User: A lysine at the end of a helix stands out in this site, with a nanobody loop wrapped around it. The target is a ProQ/FINO family protein from Arsenophonus, possibly a single domain of it.

Target: LESPKPLKVGIGKDIRKMIAEKGLDIPNSQISTGLMAYTQTEAYQKSLVEFSSRFNLDGLVDGEVTDKQRERAKKKLDELQASK

Starting nanobody: QVQLVESGGGSVQAGGSLRLSCAASGRVSSILLMAWFRQAPGKERENVAVILLLINFPYYAESVKGRFTISRDNAKNTVYLQMNSLKPEDTAVYYCAALRYGSYYSSGRYGFDYWGQGTQVTVSS

Predicted starting complex, target first:
């Protein structure tokens, strides 16, 4: 929770199912926007470089971080830390 | 295996502010989502705000959007509800609730795993 881990590809669908089952009236578009914002954080991008596995809503391994995805994350981190 | 304790309730005049706290203890690492609910006399319990801890996503009911802010302090395992511009219709017992990993597919409206005891908020005109 304090240290992000890579999320399962498609986890947004799982989140929407959970929200609906619990009777919460959160629009799907807001869930998608929130997930996008979260995955763009420096902390999340660092997790894509550090981990080989992705994790689902049960906290279990569910997928992997590909080499292409990791390289994209490294480039993003470099851009975030580019000199002022 | 998680205990939730609310605090910060009280009485305030319309337009005032209050900050509610929900301290979580026990197996707090198993918590996926935390929420605030409220129940006014003679009304059904309603969701006020949600924070999906996994992605740090806050959501607010339309009636409180722009006035209430949910936030968290990871070091204290505490979630807050900052309530500004309070109105008499915000008068209710406010409950903190938590949902753990792995229970999200269980059926039932508002089927949260853990609930606090509730704290009274009274807003006078």
């Amino acid at each position: 929770l304090e240290s992000p881990k890579p999320l399962k590809v498609g986890i947004g669908k799982d989140i929407r199912k959970m929200i609906a089952e619990k009777g919460l009236d959160i629009p799907n578009s807001q869930i998608s926007t929130g997930l996008m914002a979260y995955t763009q954080t420096e902390a999340y991008q660092k997790s894509l470089v550090e981990f080989s596995s992705r994790f689902n809503l049960d906290g279990l391994v569910d997928g992997e971080v590909t080499d292409k995805q990791r390289e994209r994350a490294k480039k993003k981190l470099d851009e975030l830390q580019a000199s002022k | 295996q998680v205990q939730l304790v609310e605090s910060g309730g009280g009485s305030v005049q319309a337009g005032g502010s209050l900050r509610l706290s929900c301290a979580a203890s026990g197996r707090v690492s198993s918590i996926l989502l935390m929420a605030w609910f409220r129940q006014a006399p003679g009304k059904e319990r309603e969701n006020v705000a949600v924070i999906l801890l996994l992605i740090n996503f806050p959501y607010y009911a339309e009636s409180v959007k722009g006035r209430f802010t949910i936030s968290r302090d990871n070091a204290k395992n505490t979630v807050y509800l900052q309530m500004n511009s309070l109105k008499p219709e915000d008068t209710a017992v406010y409950y903190c609730a938590a949902l753990r990993y792995g229970s999200y597919y269980s059926s039932g409206r508002y089927g949260f795993d853990y609930w606090g005891q509730g704290t009274q908020v009274t807003v006078s005109s």

How do the two fit together?

Reply: All the structures and binding outcomes here come from computation, not measurement. Numbering is sequential along each chain, with no antibody scheme. The lysine is the target's Lys22, and the binder's CDR3 hydrogen-bonds to it while also reaching the target's Met18, Leu57 and Asp58. CDR2 lies across nonpolar helix residues and the target loop from Leu24 to Pro27.

User: Each round edits the parent, the best binder so far. What does Ile55→Val do in CDR2?

Reply: Predicted affinity falls sharply. Ile55 rests against the target's Leu35 and Tyr38, while valine, one carbon shorter, reaches only Tyr38. The binder's Tyr110 also loses a backbone hydrogen bond to Lys22. The longer side chain seems necessary to fill this hydrophobic spot.

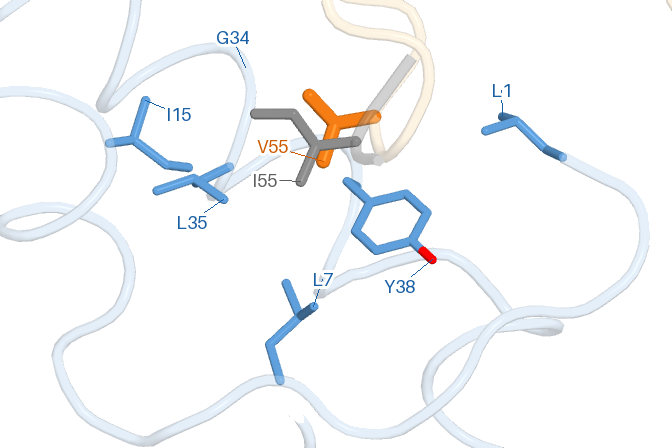
Ile55→Val near the target's Leu35 and Tyr38, with the old side chain gray, the new one orange and target residues blue. These views use one predicted model apiece and draw its polar contacts as dashes; the description keeps to bonds found in a majority of the models.

User: What about Tyr59→Arg in CDR2, with Tyr104→Phe and Ser106→Ala in CDR3?

Reply: They are predicted to destabilize the complex greatly. In the parent, Tyr59 hydrogen-bonds to the backbone of the target's Asp25 and lies along Ile26, Pro27 and Gln30. Tyr104 touches the target's Met18 and Leu57, and Ser106 bonds to Lys22. The variant cannot be placed reliably, so its contacts are unknown and no single edit can be blamed.

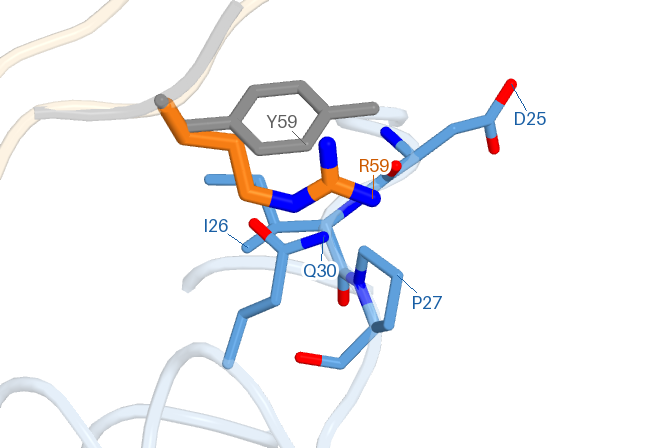
Tyr59→Arg, laid onto the parent's pose, beside the target's Asp25, Ile26, Pro27 and Gln30.

User: And Leu32→Met in CDR1, with Gly102→Leu and Ser106→Tyr in CDR3?

Reply: This variant is predicted to bind far more weakly. The parent's Leu32 touches the target's Leu57, the Gly102 backbone bonds to Asp58, and Ser106 bonds to Lys22. Added bulk might crowd CDR3, but the new pose is too uncertain to tell.

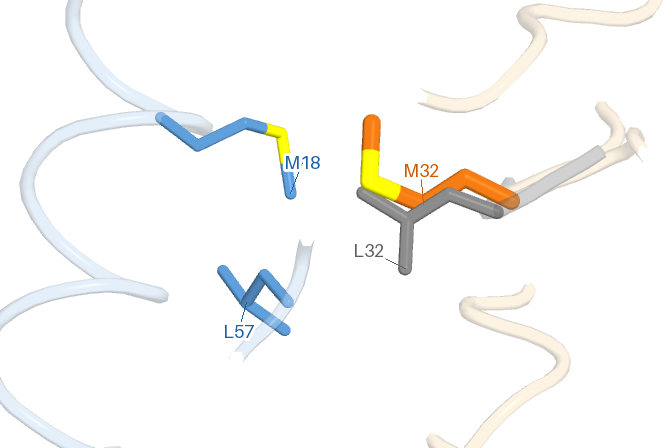
Leu32→Met near the target's Met18 and Leu57.

User: What happens with Ser103→Gly in CDR3?

Reply: Predicted affinity rises, and this becomes the parent. Both residues bond to the target's Lys22 through their backbone, so that bond needs no side chain. The binder's Arg72 leaves the target's Leu1, and Tyr105 trades contact with Lys17 for a hydrogen bond to Asp58. Glycine's flexibility may let the loop settle more comfortably.

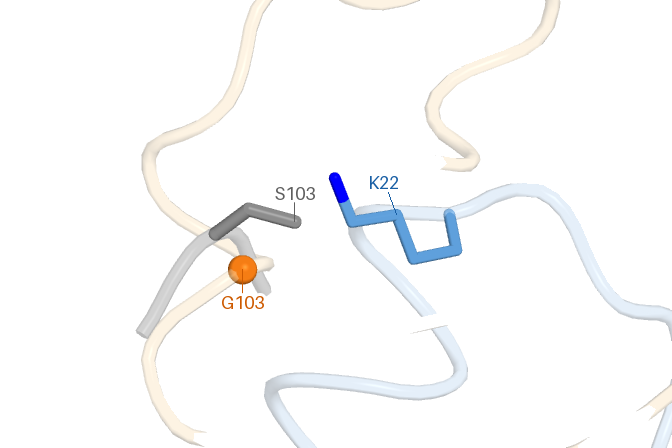
Ser103→Gly beside the target's Lys22.

User: How about Leu32→Val, Phe57→Asp and Tyr105→Ala, one in each CDR?

Reply: The complex is predicted to be much less stable. Leu32 now sits against the target's Met18 and Leu57, whereas valine only grazes Leu57. Phe57 covers the target's Ile26, Gln30 and Gly34, but aspartate merely brushes the last two. Alanine gives up the bond to Asp58. Lost nonpolar coverage probably contributes, though the edits cannot be separated.

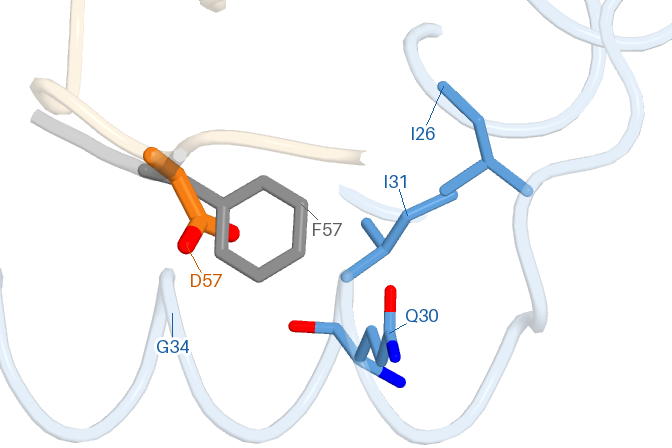
Phe57→Asp near the target's Ile26, Gln30, Ile31 and Gly34.

User: And Gly103→Ser together with Tyr105→Gly?

Reply: Predicted affinity drops steeply. The restored serine makes no lasting contact, losing the backbone bond to the target's Lys22. Gly105 cannot bond to Asp58 as tyrosine does, and only skims the target's Glu21 and Lys22. Since serine makes its bond in the starting design, the combination may be rearranging the loop.

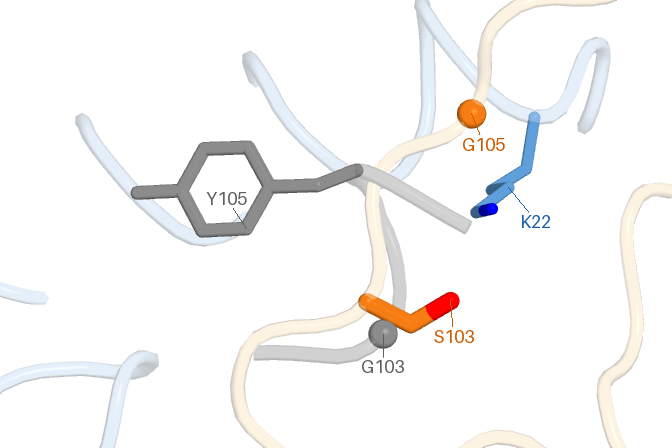
Tyr105→Gly and Gly103→Ser near the target's Lys22, with the parent laid onto the new pose.

User: What of Leu54→Met in CDR2 and Phe112→Tyr in CDR3?

Reply: Binding is predicted to be far weaker. The parent's Leu54 meets the target's Leu7, and Phe112 meets Leu24. These nonpolar contacts might tolerate a changed shape or an added hydroxyl poorly, but no dependable pose emerges to show it.

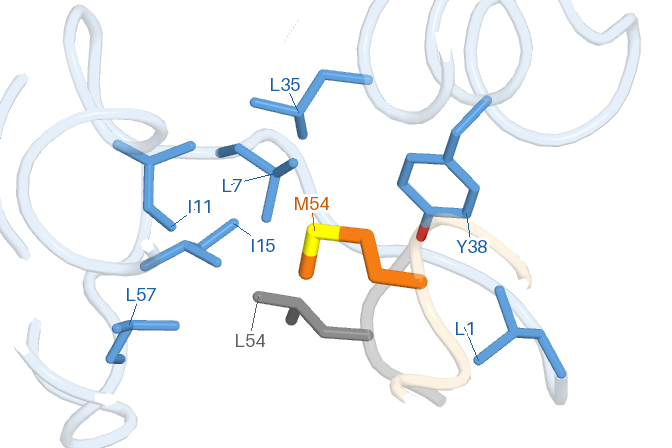
Leu54→Met among the target's Leu7, Ile11, Ile15 and neighboring residues.

User: What do Tyr105→Arg and Ser107→Pro do in CDR3?

Reply: They are predicted to stabilize the complex, and both pass into the new parent. Arginine replaces tyrosine's hydrogen bond to the target's Asp58 with a salt bridge, and the binder's Tyr110 picks up contact with Leu24. Neither serine nor proline at 107 touches the target consistently. Charge pairing is a plausible cause, although proline may also help by stiffening the loop.

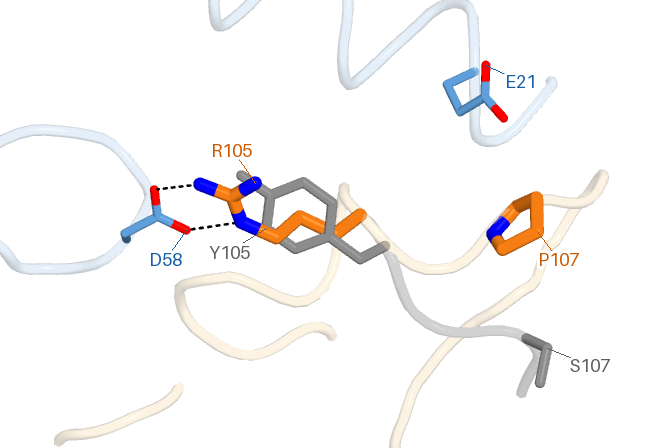
Tyr105→Arg and Ser107→Pro with the target's Glu21 and Asp58.

User: And Leu53→Phe in CDR2?

Reply: Predicted affinity falls a long way. Neither side chain keeps hold of the target, so the effect looks indirect. Despite some new contacts elsewhere, the binder's Phe57 slips off the target's Ile26 and Gln30, and Leu32 leaves Met18. The ring may be shifting CDR2.

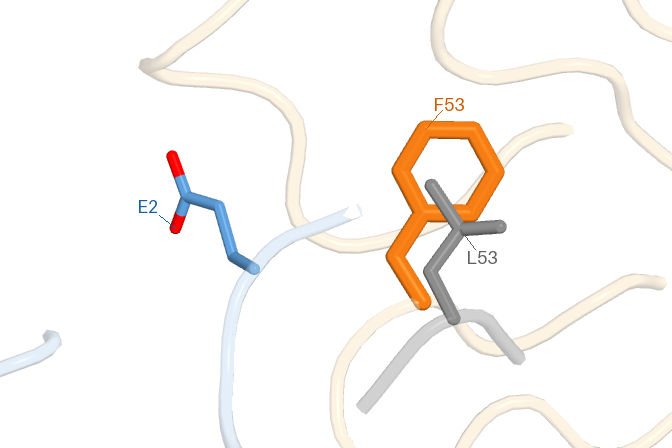
Leu53→Phe near the target's Glu2.

User: What about Leu53→Ile, Tyr59→His and Ser106→Thr?

Reply: The trio is predicted to destabilize the complex severely. Leu53 has no regular target partner, but Tyr59 lines the target's Asp25 loop and the Ser106 backbone bonds to Lys22. Histidine's smaller ring may not replace tyrosine's, though an unreliable pose leaves the cause open.

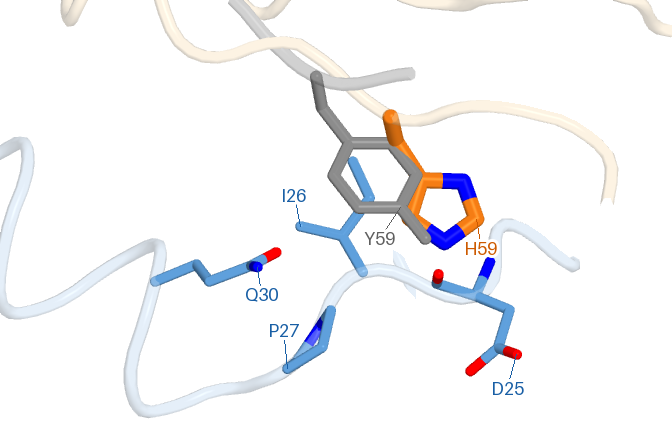
Tyr59→His beside the target's Asp25, Ile26, Pro27 and Gln30.

User: How does Tyr104→Phe fare by itself?

Reply: Predicted affinity is essentially unchanged, and the parent keeps tyrosine. Phenylalanine loses a hydrogen bond to the target's Asp58 but still lies against Met18, Leu57 and Asp58. The hydroxyl appears dispensable, which suggests that the loss in the second round owes more to the edits at 59 or 106.

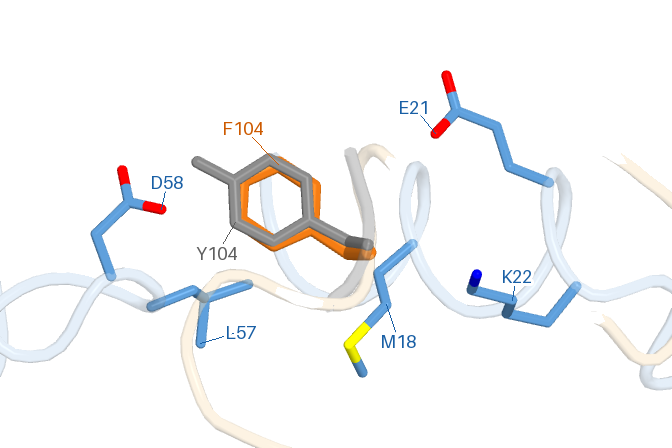
Tyr104→Phe with the target's Met18, Leu57 and Asp58.

User: And Leu99→Glu with Tyr101→Lys in CDR3?

Reply: The variant is predicted to bind more weakly. Leu99 touches the target's Met18 and Lys22; glutamate forms a salt bridge with Lys22 but abandons Met18. Tyr101 spans the target's Leu57, Asp58 and Gly59, while lysine meets only Asp58. The binder's Gly102 also loses its backbone bond to Leu57. The new charge pair apparently does not repay these losses.

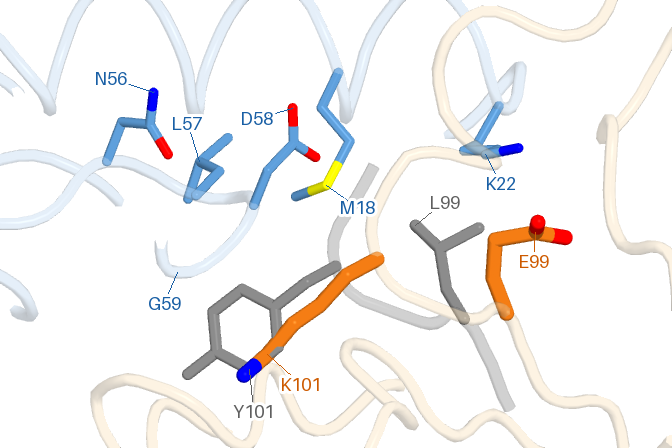
Tyr101→Lys and Leu99→Glu with the target's Met18, Lys22, Leu57 and Asp58.

User: What about Met34→Val in CDR1, with Ser106→Arg and Gly111→Asn in CDR3?

Reply: This design is predicted to bind more tightly, and all three edits carry forward. Position 34 stays clear of the target, while 106 and 111 keep their backbone bonds to its Lys22. Arg106 even brings a positive charge near that lysine, which would normally be unfavorable. The contacts do not explain the gain.

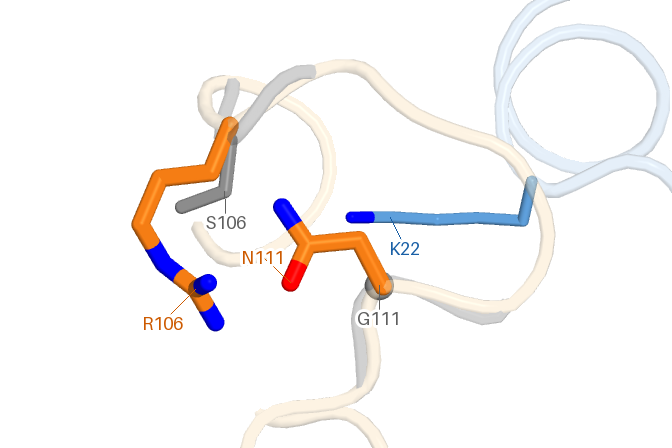
Ser106→Arg and Gly111→Asn around the target's Lys22.

User: What does Tyr59→Gly do?

Reply: Predicted affinity falls. Glycine loses the bond to the target's Asp25 backbone and the contact with Pro27, and hardly reaches Ile26 and Gln30. The binder's framework may partly compensate, as Asn47 now bonds to that backbone and Phe37 meets the target's Leu24.

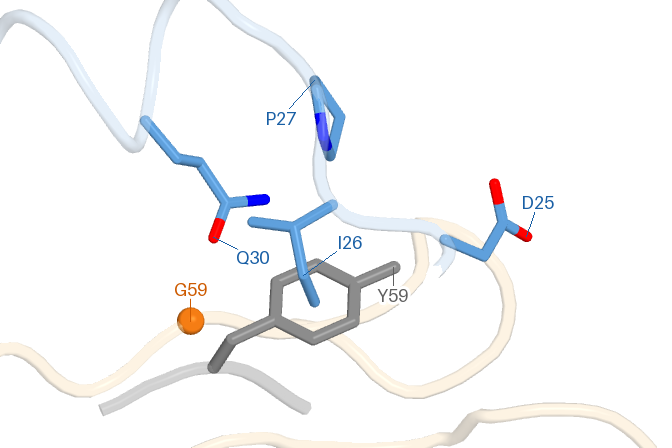
Tyr59→Gly beside the target's Asp25, Ile26, Pro27 and Gln30.

User: And Tyr59→Ile?

Reply: It is predicted to destabilize the complex heavily, more than glycine does. Isoleucine retains only the target's Ile26, which the binder's Phe57 now loses, and nothing replaces the bond to Asp25. Hydrophobicity alone seems insufficient here: tyrosine offers both a flat ring and a hydroxyl.

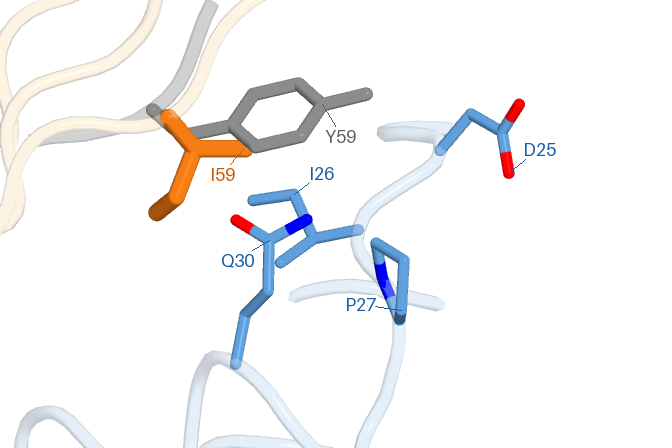
Tyr59→Ile beside the target's Asp25, Ile26, Pro27 and Gln30.

User: How about Tyr101→Lys alone?

Reply: Weaker binding is predicted. Lysine again touches only the target's Asp58, without a salt bridge, and gives up Leu57 and Gly59. The binder's Gly102 switches its backbone bond from Leu57 to Asp58, and Gly108 gains one to Glu21. A broad ring seems to suit this loop better than a flexible charged chain, even beside an aspartate.

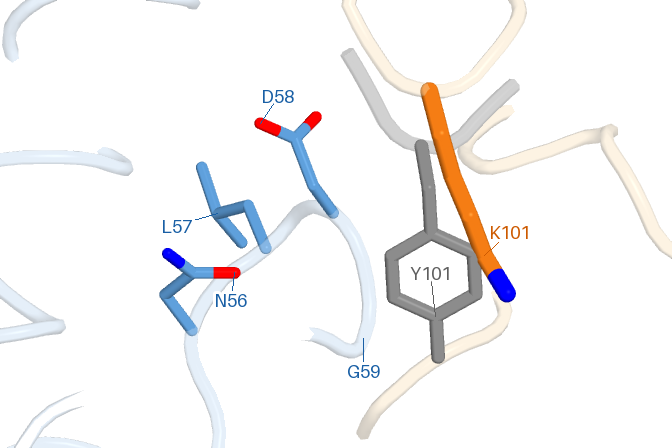
Tyr101→Lys beside the target's Asn56, Leu57, Asp58 and Gly59.

User: And Gly102→Val?

Reply: Predicted affinity declines. Glycine bonds backbone to backbone with the target's Leu57, whereas valine just skims Asp58. The binder's Gly103 loses its bond to Lys22, and Tyr104 its bond to Asp58. A branched side chain probably hinders the turn that glycine allows.

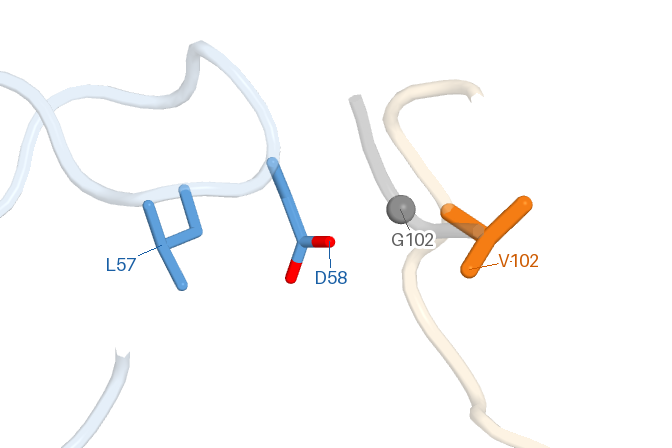
Gly102→Val near the target's Leu57 and Asp58.

User: Which design comes out best overall?

Reply: The one carrying Met34→Val, Ser103→Gly, Tyr105→Arg, Ser106→Arg, Ser107→Pro and Gly111→Asn. It is predicted to bind far more tightly than the start, with a confidently modelled interface in which Pro107 and Gly108 also meet the target's Glu21.

Final nanobody: QVQLVESGGGSVQAGGSLRLSCAASGRVSSILLVAWFRQAPGKERENVAVILLLINFPYYAESVKGRFTISRDNAKNTVYLQMNSLKPEDTAVYYCAALRYGGYRRPGRYNFDYWGQGTQVTVSS

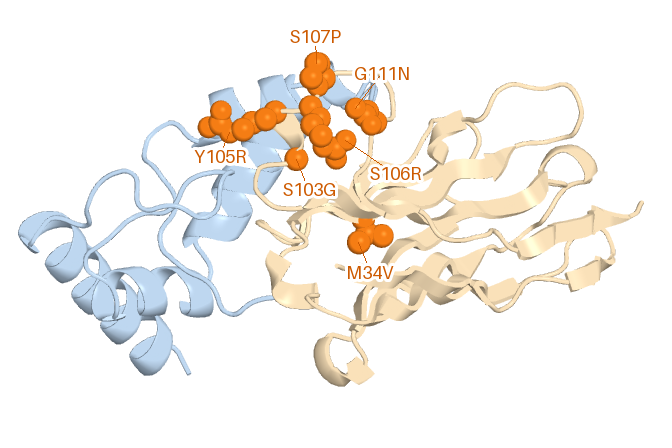
The final complex, with the target pale blue, the binder pale orange and side chains that differ from the start as orange spheres.

User: So what does this target want from a binder?

Reply: The predictions favor a closely fitted hydrophobic CDR2. Ile55 should reach the target's Leu35 and Tyr38, Phe57 should cover Ile26 and Gly34, and Tyr59 should lie along the Asp25 loop and bond to its backbone. Nonpolar binder residues at 32, 54, 99 and 112 complete the surface, though they and Phe57 are tested only in combined edits.

In CDR3, the predictions favor backbone hydrogen bonds around the target's Lys22, glycines at 102 and 103, and aromatic rings at 101 and 104 against the target's Leu57 and Asp58. Arg105, introduced together with Pro107, supplies a charge partner for Asp58.

They disfavor shortening Ile55, enlarging Leu53 or Gly102, replacing Tyr59, and trading the ring at 101 for lysine.